Scientist: The target is a bacterial coil containing protein, with this sequence: MPHTLKEQEISMLRAEIEMLINERQGLLKTTGAAAVFIANLDSDALPEGTYEAAEMLSNCLNDLPEETLRDALEKVKAELAAGE

The starting minibinder is: SAFALLKPGVRSNIISTQAILLSEEIERLKRALRRVVRTFKRNVKKLDDEDDNRRAKEVISMAEKAIAN

Predicted starting complex, target first:
């Protein structure tokens, strides 16, 4: 039993942090998957109209902070390594 | 670490700030993924390669699920 109202508030905030961390992880995994897909498109010959769409998609992800995009790619790499 | 030595009110404020920053990052990620989804949907049928088209639809589905919670 928490012995203060502030200790009880801290416990509730910790639970909220865990929920937010889990949501963030799912979003990072998806962002990384999108980034890998776009990178693989760049290795293939594309019609000109399709090339424009690939460029637009790249710009959408590049608007993210570099650290966020790096974290997303690390998440995808970690999921592949866990392979279980 | 020194975190446990801080007064409860100070610890509460630090954790609240972390929650705000996480929430802001989540919104940035969702906004970026909404743009990706919109762009893919407008252009997916221009992908001549059947495998690329299938993969694009999979990314769309994954992103919509992540955005919706």
């Amino acid at each position: 039993m928490p012995h203060t109202l502030k200790e009880q508030e801290i416990s509730m905030l910790r639970a909220e942090i865990e929920m937010l961390i889990n949501e963030r992880q799912g979003l990072l995994k998806t962002t990384g998957a999108a980034a890998v897909f776009i990178a693989n498109l760049d290795s293939d010959a594309l019609p000109e109209g399709t090339y424009e769409a690939a460029e637009m998609l790249s710009n959408c992800l590049n608007d993210l902070p570099e650290e966020t995009l790096r974290d997303a790619l690390e998440k995808v790499k970690a999921e592949l390594a866990a392979g279980e | 670490s020194a975190f446990a030595l801080l007064k409860p009110g100070v610890r509460s404020n630090i954790i609240s700030t972390q929650a705000i920053l996480l929430s802001e990052e989540i919104e940035r990620l969702k906004r970026a993924l909404r743009r990706v989804v919109r762009t893919f949907k407008r252009n997916v049928k221009k992908l001549d390669d059947e495998d690329d088209n299938r993969r694009a639809k999979e990314v769309i589905s994954m992103a919509e699920k992540a955005i919706a919670n």

All structures and binding outcomes here are computed rather than measured.

The first candidate is T39Q. The binder's T39 rests against target M56 and L57. What does glutamine do there?

Colleague: Predicted affinity falls sharply, and the binder has no reliable placement on the target. A longer, more polar side chain probably fits poorly against those hydrophobic residues. The starting design remains the parent.

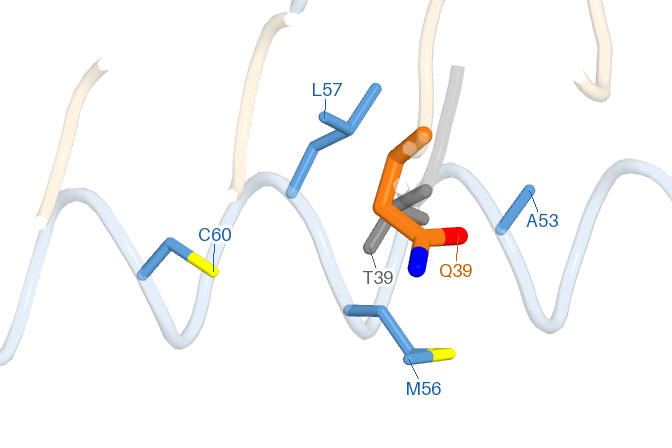
T39Q, with the old side chain in gray, the new one in orange, and target A53, M56, L57 and C60 in blue. Throughout, dashed lines are the polar contacts of just the one model drawn; only those that persist from model to model count as bonds in the text.

Scientist: What about A19V/N43Y? In the binder's first helix, A19 grazes target E16, I17 and L20, while N43 touches target A53.

Colleague: It scores level with the parent and is not kept. V19 settles against target E16 and I17, and Y43 still meets A53, but binder D52 loses target L41. The extra bulk seems to bring no net benefit.

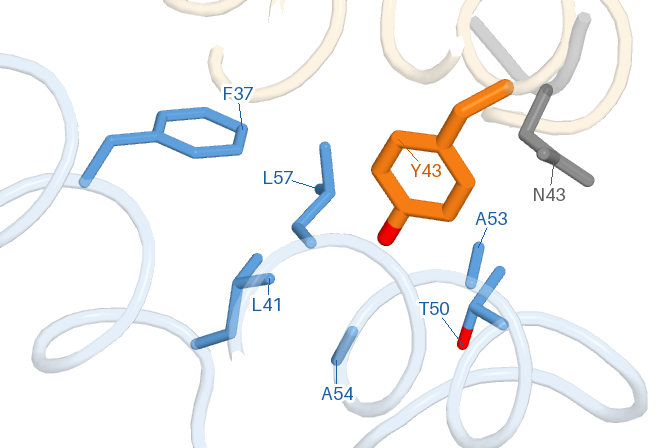
N43Y beside target F37, L41, A53 and A54.

Scientist: On the binder's second helix, A56 sits against target F37. How does A56F fare?

Colleague: It scores far below the parent, with no convincing complex. Aromatic rings can stack well, but this spot probably lacks room for a second one.

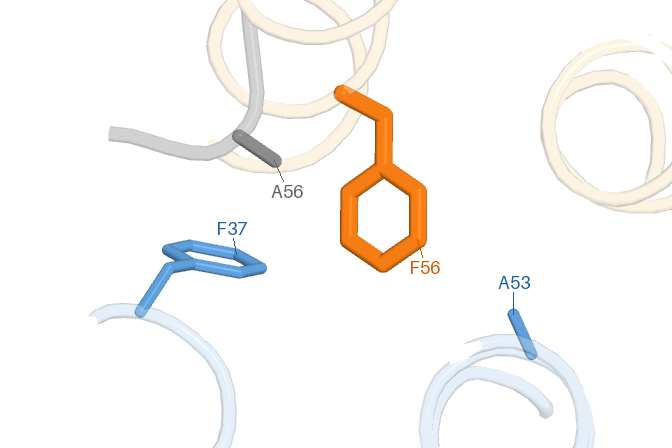
A56F with target F37 and A53.

Scientist: Next is I26Y/D48K. Binder I26 nestles among target L20, E23, R24 and L27, and D48, in the binder's loop, brushes target P47.

Colleague: The pair is predicted to weaken binding greatly, and the docking becomes uncertain. I suspect tyrosine crowds the snug site around I26, though this candidate cannot separate that from the charge reversal.

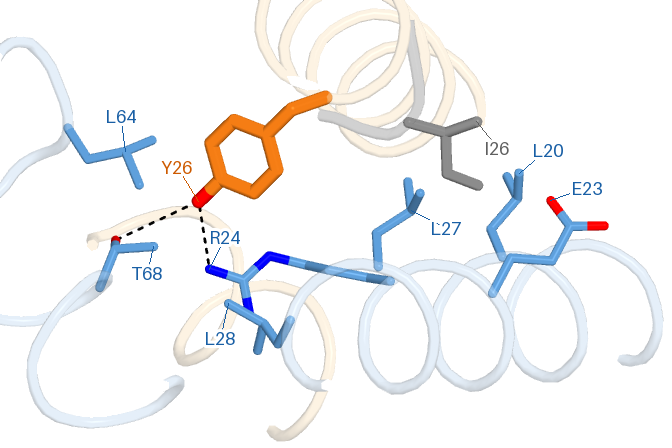
I26Y among target L20, E23, R24 and L27.

Scientist: And M62E? Binder M62 lies against target T30 and A33.

Colleague: Predicted affinity falls steeply, and no dependable pose emerges. Methionine can cover those small side chains, whereas glutamate would likely bury a charge with nothing to balance it.

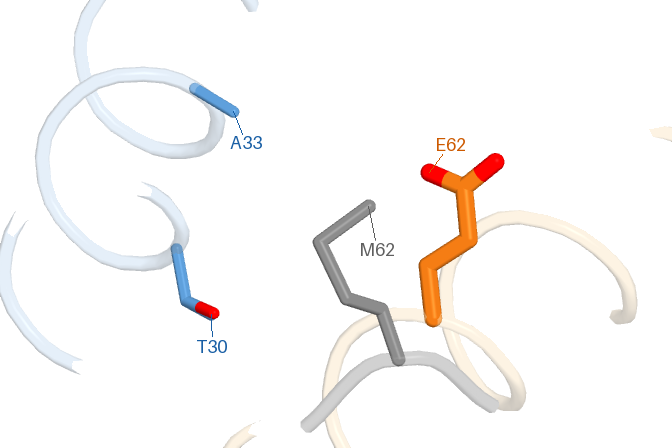
M62E next to target T30 and A33.

Scientist: Consider E25D/N69R. Binder E25 packs against target R24, forms a salt bridge with it, and hydrogen-bonds to T68, close to the like-charged D71. The binder's terminal N69 hardly reaches target E23.

Colleague: Predicted affinity is essentially unchanged, so the parent stays. D25 keeps the salt bridge and hydrogen bond, giving up the packing on R24 and the closeness to D71, while R69 leans on target E23. The shorter acid appears sufficient for the polar contacts.

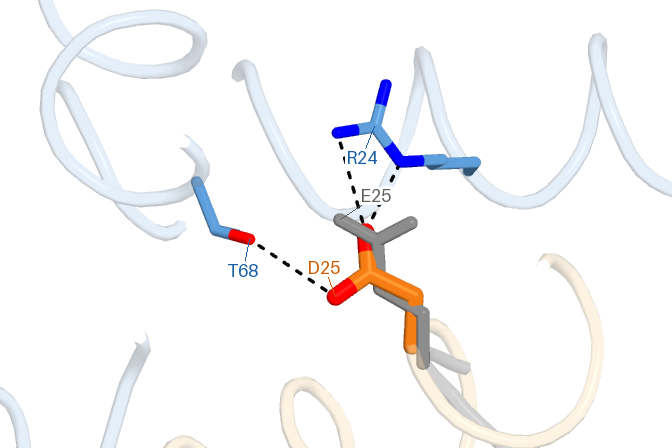
E25D with target R24 and T68.

Scientist: What happens with P8E/R28N? Binder P8 touches target K6, and binder R28 touches target P65.

Colleague: It scores about the same as the parent and is set aside. E8 hydrogen-bonds to target T4 and contacts K6 and E7, though E7 shares its charge. N28 only skims target L64, and binder S12 loses its hydrogen bond to target E9. Gains and losses may cancel.

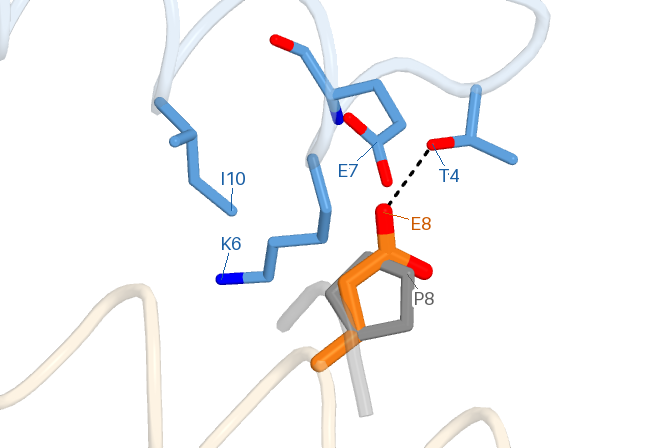
P8E near target T4, K6, E7 and I10.

Scientist: Binder F40 presses against target F37 and L57. What does F40D do?

Colleague: It is predicted to weaken binding severely, leaving no trustworthy bound arrangement. The likely cost is stripping water from a carboxylate to seat it between two hydrophobic side chains.

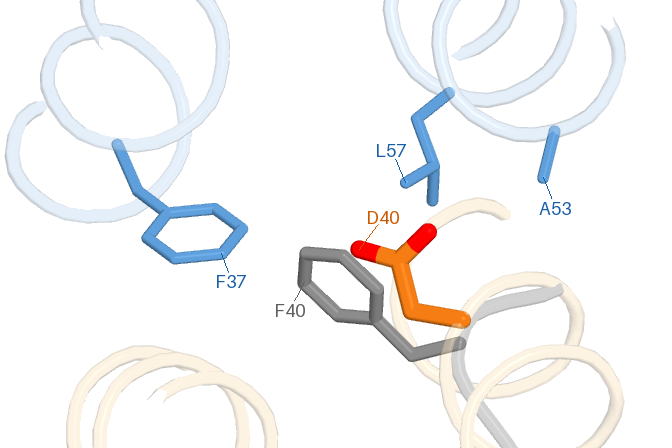
F40D laid onto the parent's pose, with target F37, A53 and L57.

Scientist: Then G9N/L29A. Binder G9 scarcely meets target K6, while binder L29 contacts target L27, L28, T31, L64 and T68.

Colleague: This candidate scores far below the parent and cannot be placed with confidence. Alanine probably leaves a hollow where leucine fills a largely hydrophobic pocket, although G9N may contribute.

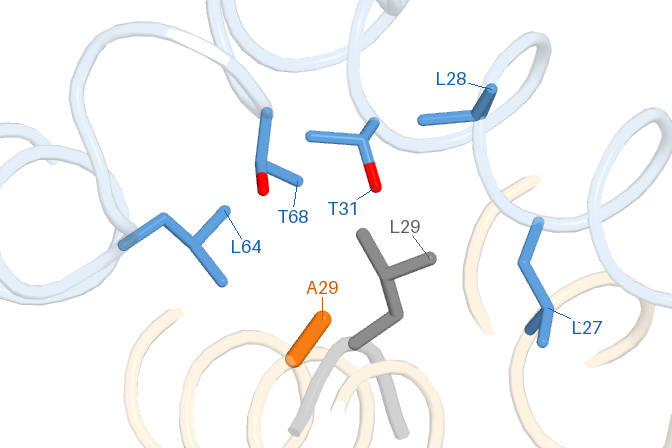
L29A superimposed on the parent's pose, with target L27, L28, T31, L64 and T68.

Scientist: How about I26M/D52I? Binder I26 has its site among target L20, E23, R24 and L27, and binder D52 touches target L41.

Colleague: Predicted affinity falls a long way, without a credible complex to inspect. The site may need isoleucine's compact, branched shape, or losing aspartate may unsettle the start of the second helix. Either swap could be responsible.

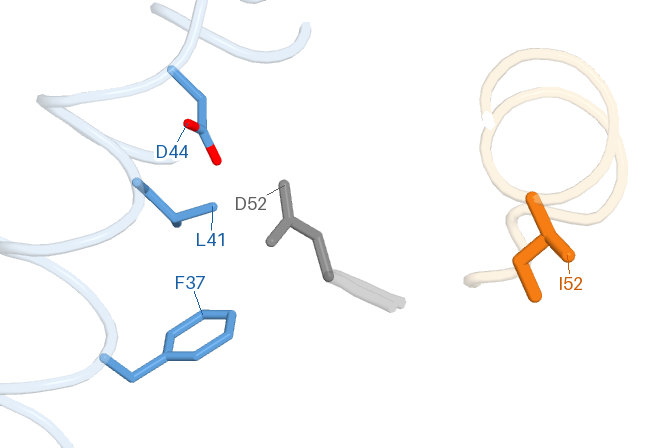
D52I laid onto the parent's pose, near target F37, L41 and D44.

Scientist: Next is N43M, at the binder asparagine that touches target A53.

Colleague: Predicted affinity rises, and this becomes the parent. M43 keeps A53 and also reaches target F37, L41 and A54. A flexible, nonpolar chain seems to follow this hydrophobic patch better than polar asparagine or the rigid tyrosine in A19V/N43Y.

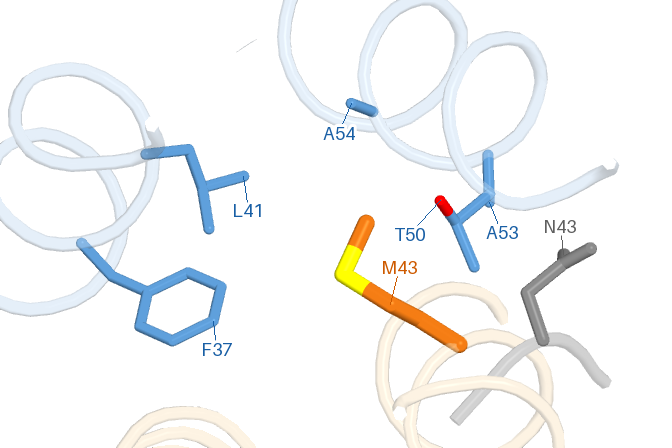
N43M among target F37, L41, T50, A53 and A54.

Scientist: With M43 in place, what does I26Y do alone? Binder I26 still contacts target L20, E23, R24 and L27.

Colleague: It scores far below the parent, with no reliable docking. So tyrosine is enough to do the damage without D48K, probably because its ring is too large for the site.

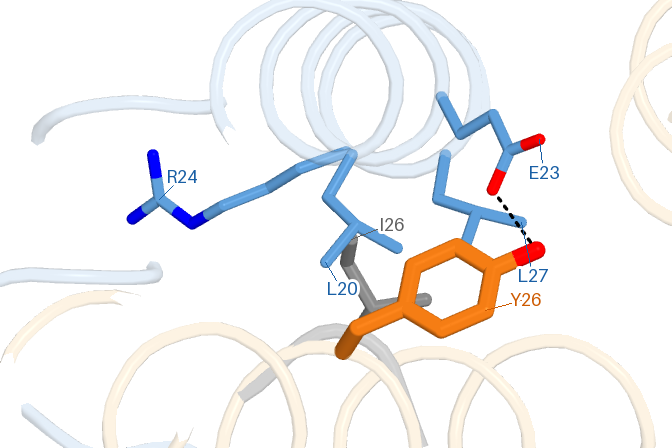
I26Y with target L20, E23, R24 and L27.

Scientist: And A56I/A63G? Binder A56 touches target F37, and binder A63 makes only glancing contact with target T30.

Colleague: Together they are predicted to strengthen binding, and both join M43 in the parent. I56 stays on F37, and G63 remains at the fringe of T30. Nearby, binder M62 gains a backbone hydrogen bond to T30, while binder D52 picks up F37 and M43 loses it. The second helix may settle a little differently, but neither swap can be credited alone.

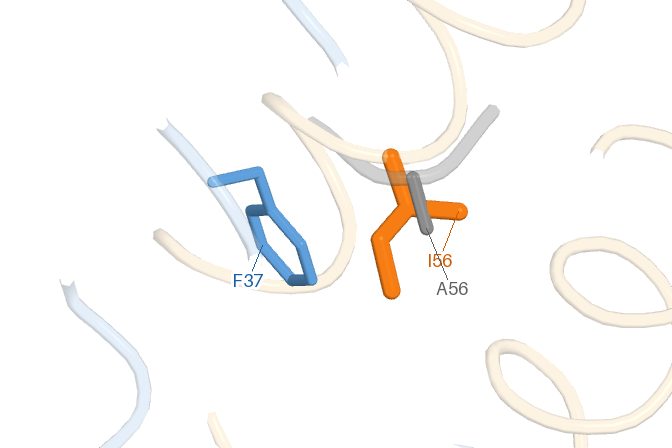
A56I against target F37.

Scientist: Now K30M/V59G. Binder K30 forms a salt bridge with target E23 and lies along L27. Binder V59 covers target A33 and A34.

Colleague: Predicted affinity falls heavily, and the binding mode is unresolved. Methionine cannot make the salt bridge, and glycine would uncover the two alanines and could loosen the helix. Either loss, or both, might explain it.

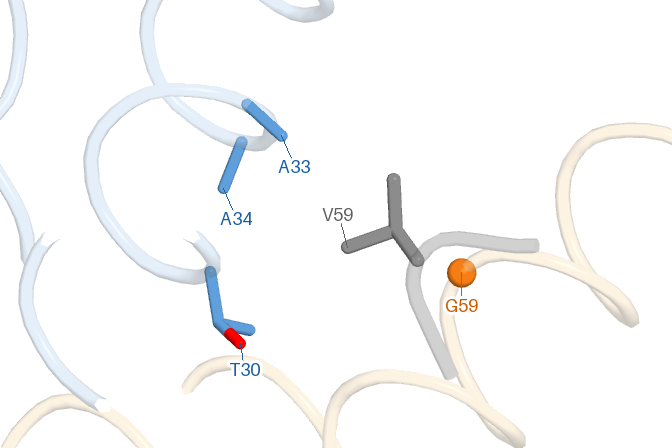
V59G beside target T30, A33 and A34.

Scientist: What about E25D/L47A? Binder E25 engages target R24 and T68, and in this parent the binder's loop residue L47 rests on target P47.

Colleague: It scores far below the parent. D25 retains the salt bridge and hydrogen bond, but A47 has no lasting contact with the target. Binder F40 also loses target A34, and binder M43 loses target A54. Since E25D is tolerated alongside N69R, L47A is the likelier cause, perhaps because leucine steadies this end of the interface.

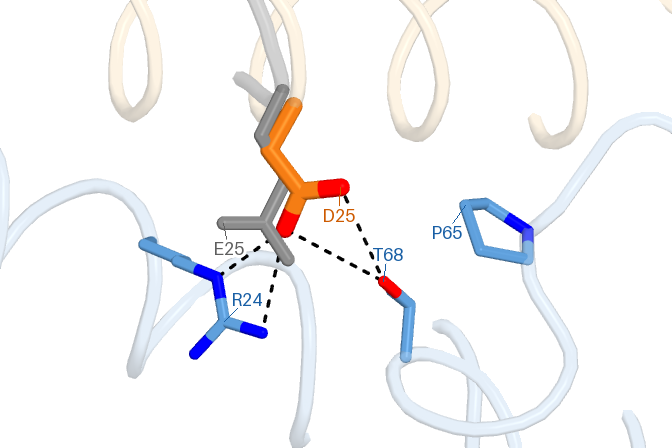
E25D with target R24, P65 and T68.

Scientist: Next is F40A/I56A. Binder F40 now contacts target A34, F37 and L57, and binder I56 also contacts F37.

Colleague: This one scores above the parent and replaces it. A40 only brushes target L57, and the restored A56 still meets F37. Binder M43 and L47 now both reach F37, while binder D52 shifts to target L41. Removing bulk may let those neighbors close around the target's ring, though the swaps are not separated. It also suggests that the trouble with F40D is the charge more than the missing ring.

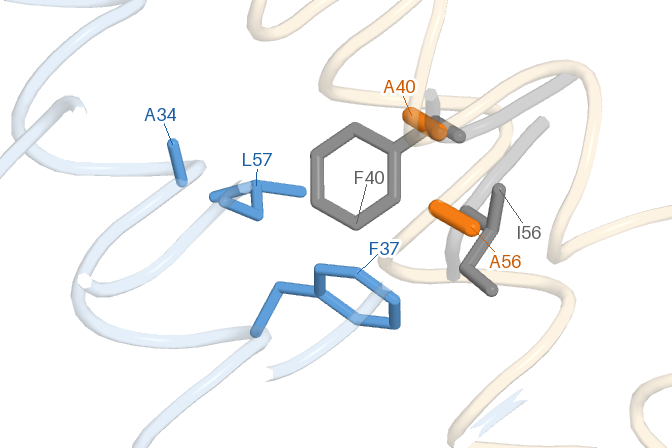
F40A/I56A with target A34, F37 and L57.

Scientist: Binder L33 sits against target L27 and T30. How does L33Y fare?

Colleague: It is predicted to weaken binding drastically, with no well-defined complex, so the parent stands. Tyrosine is probably too bulky for a position where the helices approach closely.

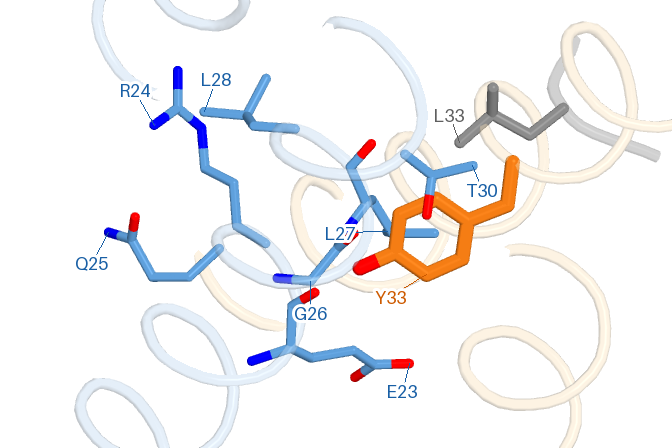
L33Y superimposed on the parent's pose, near target G26, L27 and T30.

Scientist: Which design comes out best overall?

Colleague: The one carrying F40A/N43M/A63G, with position 56 back at alanine. It scores far above the start, and its interface is predicted with confidence: SAFALLKPGVRSNIISTQAILLSEEIERLKRALRRVVRTAKRMVKKLDDEDDNRRAKEVISMGEKAIAN

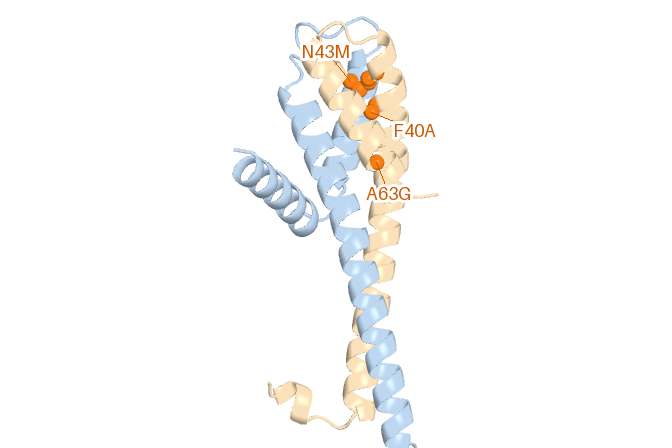
The whole final complex, with the target in pale blue, the binder in pale orange, and the side chains changed by F40A/N43M/A63G as orange spheres.

Scientist: So what does this target want from a binder?

Colleague: The predictions favor a closely fitted, mostly aliphatic face. At its center, binder I26, L29 and L33 surround target L27, flanked by salt bridges from binder E25 to target R24 and binder K30 to target E23. A compact T39 suits target L57, while nonpolar V59 and M62 cover the small target residues T30, A33 and A34. The case for L29, K30 and V59 rests on their contacts and on paired swaps.

Around target F37, the predictions favor flexible methionine at binder position 43, leucine at 47, and alanines together at 40 and 56. Glycine at 63 belongs to the best design, but its own contribution is unknown.

They argue against aromatic rings at binder positions 26, 33 and 56, acids at 40 and 62, and glutamine at 39. Size has to suit each site: a longer chain is expected to help where it can spread over a hydrophobic patch, and smaller ones where they leave their neighbors room to fit.